Designing a helical minibinder for a Pedobacter receiver domain

The site on this target mixes exposed hydrocarbon side chains with acidic and basic groups and stretches of open loop. A binder made of fairly rigid helices has to cover the greasy parts without crowding them, while leaving no buried polar group short of a partner. The target is the receiver component of a two-component response regulator from Pedobacter sp. BAL39, possibly a single domain of it. All structures here are computer models, and the effects on binding are predictions drawn from their interfaces, not measurements.

Target sequence: MMEKVIQILLIEDDLINRFIFRKIAAQINIPTHIVECYNGQSAMDYLNSCKDVQEKIPDILFVDLNMPLMNGWEFIAELPKLGISKPILQYILTSSISPDDMDRYDSIIPKLEEYLVKPISKQKLASIIDLVNFSL

Starting binder, 91 residues: QFTEEERELMRMIDEAMEELERVKDKLQKIFEKKKALKKKIKKGDGDDDIREELKEYDKVLKKLEKKFKKIMKKLKHLLHSLLKMIEKRNQ

In silico complex, binder last:
């Protein structure tokens, strides 16, 4: 293949936050495909539906903590149970700056890649995409 | 093609995002310093000076949280305004 399309799963219920993410991603000159899920349950349903199709499994996942139905913490706890063998770089991307959330992130096992406060910067997103793109 | 009004909103959005990034950098630095102090207290190395330092960091965090929320609210209003202008122009 001449060029890999980086698969991103964004789990975010807020339309404006999803638009901001897409605006930033569009400024990066590496092709991405962004699947947007609006809560943890719909994200679990999506991942379960595509877990046997390697090209649909995300390379990178961003999860908000504060979501309806299945919140981000519940999603993080449930994801390993799907048994997806492809490695997924997992990031918290949230507006929460509460000490409780940050303390919980510090204690979680296994560790997610990073706790990121919305909105993600172009530089940070580019560096995350570069980790996947250049590791091949 | 963006209008001049749309370009001005885009500049204001970029400025708000830069200000948010500066606040986020300060929050991260304070969080790491608090984390190190909390480890000292957990090991039994804590004293009154360390506990007082944590209280001062908490005061700074409250101020930064208020600033962060204010800038985020401004950013969301600017983006909503931009999206409405683009939608109206495309009708």
């Amino acid at each position: 293949m001449m060029e890999k399309v980086i698969q991103i799963l964004l789990i975010e219920d807020d339309l404006i936050n999803r638009f901001i993410f897409r605006k930033i991603a569009a400024q990066i000159n590496i092709p991405t495909h962004i699947v947007e899920c609006y809560n943890g349950q719909s994200a679990m349903d999506y991942l379960n539906s595509c877990k046997d199709v390697q090209e649909k499994i995300p390379d990178i996942l961003f999860v908000d903590l504060n979501m309806p139905l299945m919140n981000g913490w519940e999603f993080i706890a449930e994801l390993p149970k799907l048994g997806i063998s492809k490695p997924i770089l997992q990031y918290i991307l949230t507006s929460s700056i509460s000490p409780d959330d940050m303390d919980r992130y510090d204690s979680i096992i296994p560790k997610l890649e990073e706790y990121l406060v919305k909105p993600i910067s172009k530089q940070k997103l580019a560096s995350i995409i570069d980790l996947v793109n250049f590791s091949l | 093609q963006f209008t001049e009004e749309e370009r001005e909103l885009m500049r204001m959005i970029d400025e708000a995002m830069e200000e948010l990034e500066r606040v986020k950098d300060k929050l991260q630095k304070i969080f790491e310093k608090k984390k190190a102090l909390k480890k000292k207290i957990k090991k039994g190395d804590g004293d009154d000076d360390i506990r007082e330092e944590l209280k001062e960091y908490d005061k700074v965090l409250k101020k930064l949280e208020k600033k962060f929320k204010k800038i985020m609210k401004k950013l969301k209003h600017l983006l909503h305004s931009l999206l409405k202008m683009i939608e109206k122009r495309n009708q």

Both binder helices lie against the target. Each mutant carries one change, made to the best design so far, called the reference, and is compared with it.

L79I, in binder helix 2, is expected to enhance affinity greatly. Isoleucine rests on the same helical patch as leucine, target I16, F19 and I20. Elsewhere, binder I13 and M17 gain contact with target K23, while M17 leaves target P119 and binder F68 leaves target V117. These shifts do not clearly explain so large a gain, though leucine's shape may fit this spot awkwardly. This mutant becomes the reference.

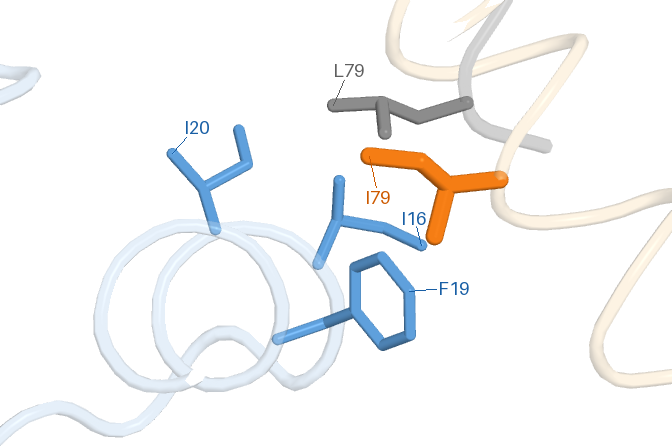
L79I beside target I16, F19 and I20, with the old side chain in gray, the new one in orange and target residues in blue. In every panel, a dashed line is a polar contact in that particular model; only those that persist from model to model count as bonds in the text.

E65H, also in helix 2, is expected to reduce affinity. Glutamate lies against I97 in a target loop. Histidine keeps that contact, reaches target S98 and hydrogen bonds to its backbone, so the contacts alone do not account for the loss. The reference keeps E65.

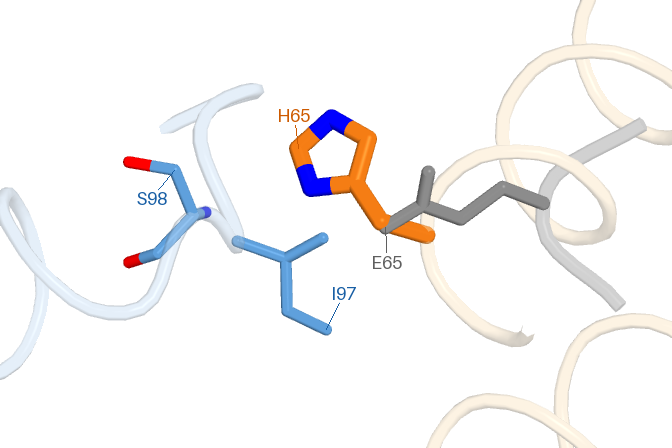
E65H with target I97 and S98.

With L83W, a large drop in affinity is expected. Leucine, late in helix 2, sits on target L15 and F19. The mutant cannot be placed on the target with confidence, so its contacts are unknown. The bulky indole may be too large for the space, and L83 stays.

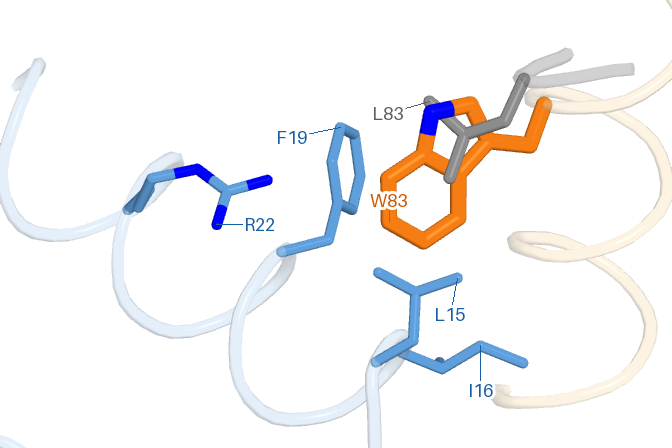
L83W with target L15, I16, F19 and R22.

K76R is expected to enhance affinity. This helix 2 lysine forms a salt bridge with target D14 and lies along target I16. Arginine does both and adds a hydrogen bond to target N17, while binder K35 gains packing against target D106. The flat guanidinium group can donate hydrogen bonds in several directions, which probably lets it serve the acid and the amide together. The reference now carries both L79I and K76R.

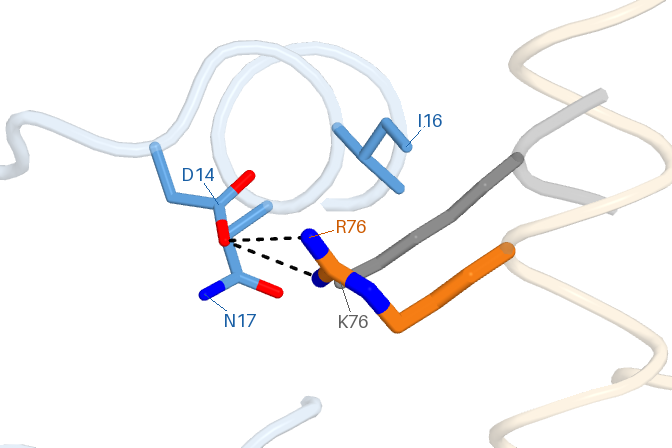
K76R with target D14, I16 and N17.

E21D, in helix 1, is expected to leave affinity about the same. Both acids touch target S121, suggesting that this contact does not need glutamate's extra methylene. The change is not kept.

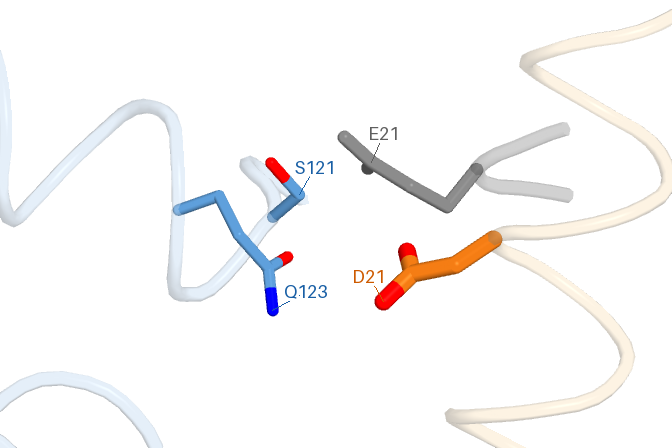
E21D with target S121 and Q123.

Made again, now alongside R76, E65H is expected to reduce affinity. Glutamate here already touches both target I97 and S98. Histidine again adds the hydrogen bond to the S98 backbone, but binder F31 loses contact with target D103. The flexible acid may suit this loop better than a ring does, and the added bond is not enough in either background. E65 remains.

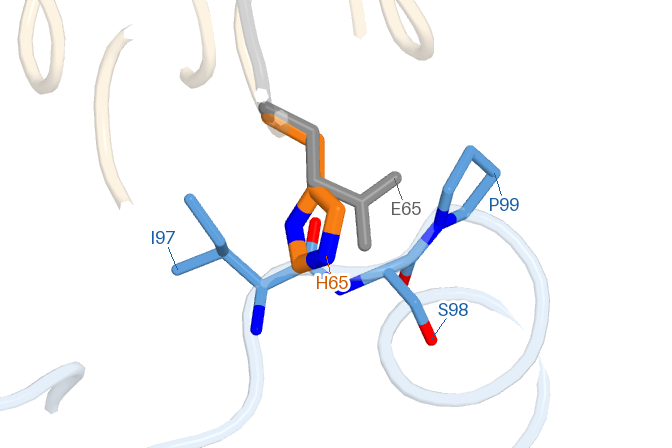
E65H with target I97, S98 and P99.

K24W is expected to reduce affinity sharply. The helix 1 lysine lies on target V117 and hydrogen bonds to the backbone of V117 and P119. Tryptophan keeps the packing but neither bond. Binder M72 gains contact with target P119, but binder E21 leaves target S121, and binder F31 and K34 lose their packing and salt bridge, respectively, with target D103. An indole apparently cannot replace an amine that reaches backbone carbonyls, and K24 is retained.

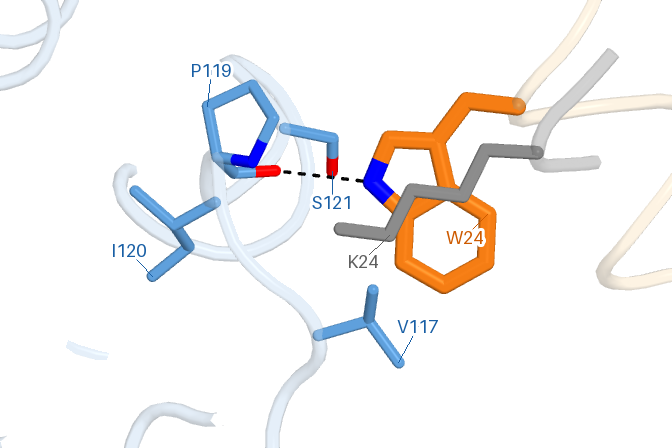
K24W with target V117, P119, I120 and S121.

Little difference in affinity is expected from H80W. This helix 2 histidine only grazes target I16, whereas tryptophan settles against it. The position seems peripheral enough to accept a large ring without profiting from it. The reference is unchanged.

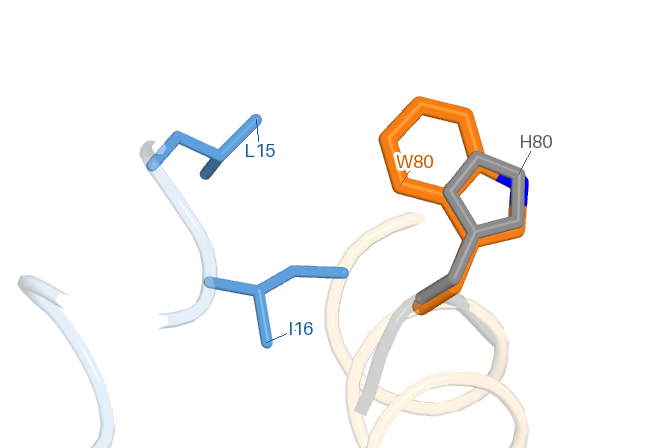
H80W with target L15 and I16.

For I79A, expected affinity holds roughly level. Alanine keeps target I20 but no longer reaches I16 or F19. The interface rearranges: binder M17 and L75 gain target P119 and binder F68 gains target V117, while M17 leaves target K23 and binder F31 and K34 leave target D103. The new contacts may offset those lost. Since so small a residue suffices, the earlier gain may owe more to removing leucine than to isoleucine's own packing. I79 stays.

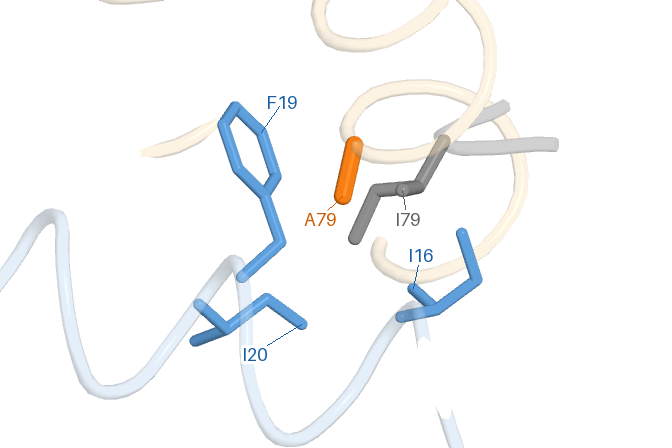
I79A with target I16, F19 and I20.

L83V is expected to reduce affinity. Valine hardly reaches target L15 and F19, which leucine covers, and binder R76 loses its hydrogen bond to target N17. The shorter side chain probably leaves this hydrophobic patch poorly covered, and it is not adopted.

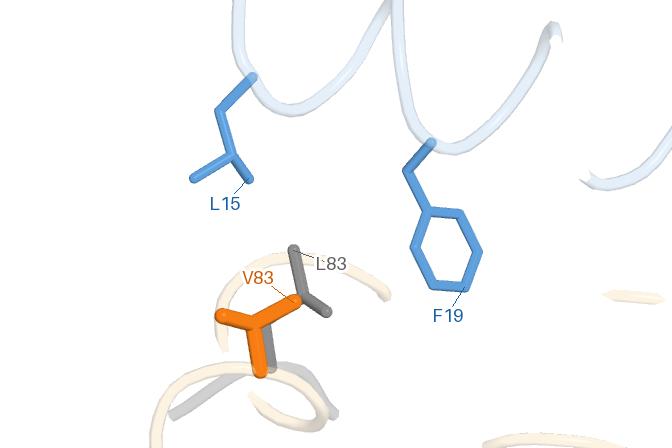
L83V with target L15 and F19.

A steep fall in affinity is expected for K24V. Valine makes none of lysine's backbone hydrogen bonds and only brushes target V117, K118 and P119. Binder F68 picks up target K118, but binder F31 and K34 again part from target D103, and binder L61 from target P99. With both a large and a small hydrophobic replacement faring badly, the likely need is lysine's long reach and polar tip. The reference keeps it.

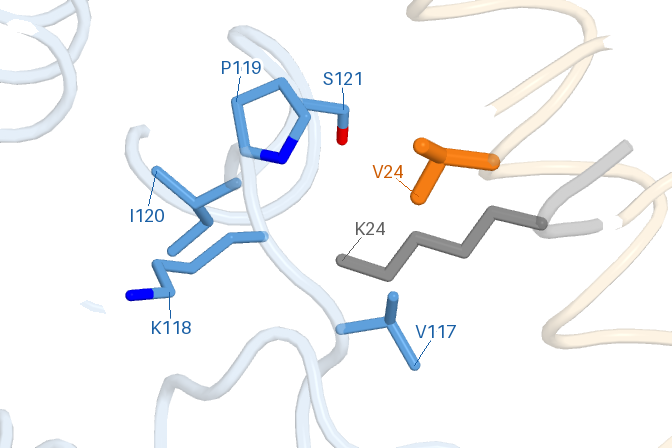
K24V with target V117, K118, P119, I120 and S121.

L20W, in helix 1, is expected to reduce affinity greatly. Leucine rests on target P119, while tryptophan spreads over target I24, P119, I120 and S121. The wider contact may reflect a ring forced into too little room, although the contacts themselves do not show the cause. L20 stays.

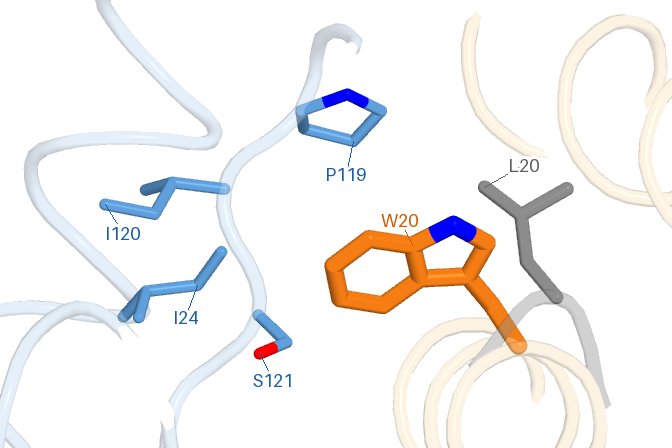
L20W with target I24, P119, I120 and S121.

L83F brings no appreciable change in expected affinity. Phenylalanine covers target L15 and F19, as leucine does. Taken with valine and tryptophan, this suggests a size window, in which the side chain must span the patch without overfilling it. Leucine is retained.

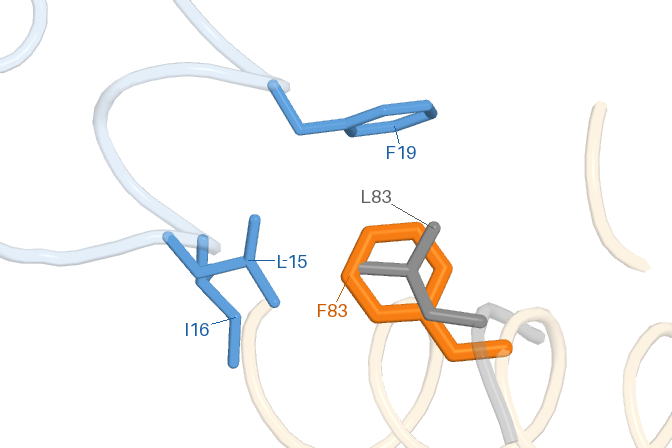
L83F with target L15, I16 and F19.

D14R, in binder helix 1, is expected to reduce affinity severely. The binder's aspartate forms a salt bridge with target K23, and with arginine the model finds no reliable binding arrangement. Reversing the charge plausibly turns attraction into repulsion, though added bulk could also matter. The aspartate is kept.

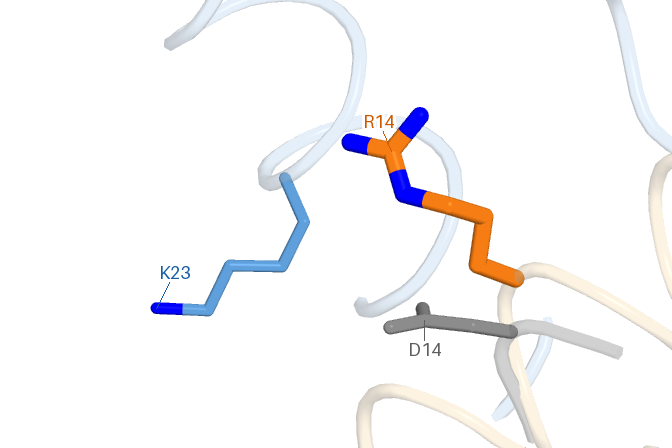
Binder D14R with target K23.

R76V is expected to reduce affinity. Valine still touches target I16 but gives up the salt bridge to target D14 and the hydrogen bond to target N17. Hydrophobic contact alone appears insufficient beside these polar groups, so the change is dropped.

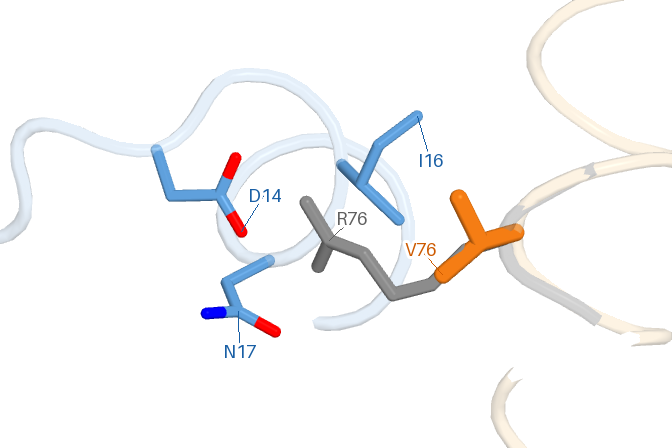
R76V with target D14, I16 and N17.

For R76I, the expected reduction in affinity is large. Isoleucine likewise keeps only target I16, which supports the inference that this position needs a partner for target D14 and N17. The contacts do not explain why it fares worse than valine. R76 remains.

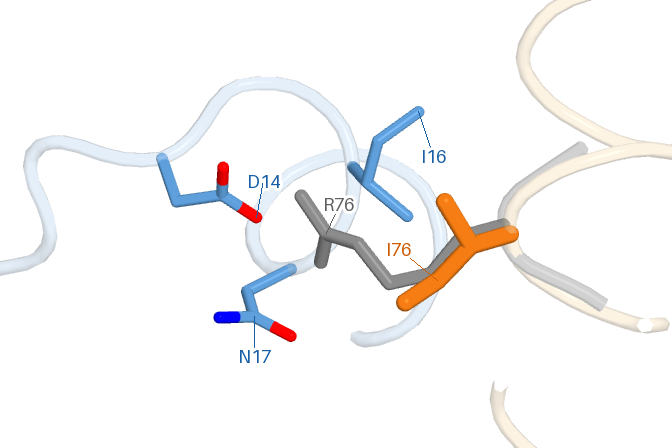
R76I with target D14, I16 and N17.

The best design overall combines L79I and K76R, and is expected to bind far more strongly than the start, with a confidently modelled interface.

Final sequence: QFTEEERELMRMIDEAMEELERVKDKLQKIFEKKKALKKKIKKGDGDDDIREELKEYDKVLKKLEKKFKKIMKKLRHLIHSLLKMIEKRNQ

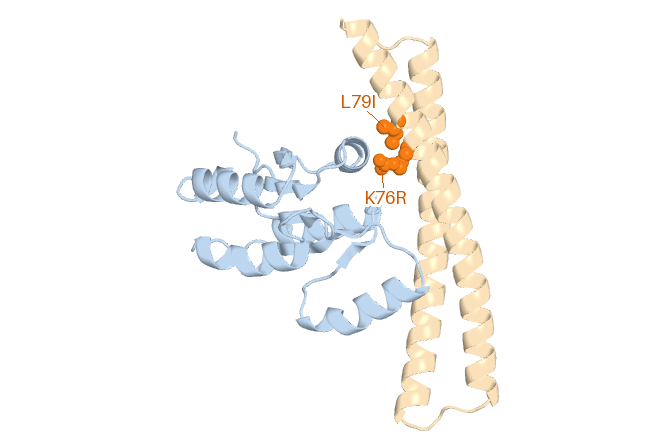
The whole final complex, with the target in pale blue, the binder in pale orange and the side chains that differ from the start as orange spheres.

For this target, the predictions favor well-placed charges around moderately sized hydrophobic residues. The binder's main polar anchors are D14 opposite target K23, K24 reaching the backbone of target V117 and P119, and R76 engaging target D14 and N17. Among the nonpolar positions, they favor leucine at 20 against target P119, leucine or phenylalanine at 83 over target L15 and F19, and isoleucine at 79, where alanine does about as well. Glutamate is preferred to histidine at 65, while 21 and 80 tolerate the changes tried. Binder F31, K34, K35 and K38 meet the target helix bearing D103 and D106, but their importance is untested.

The predictions argue against reversing the charge at binder position 14, making 24 or 76 hydrophobic, returning 79 to leucine, shortening 83 to valine, or putting tryptophan at 20 or 83. Extra contact is not by itself a sign of better predicted affinity here.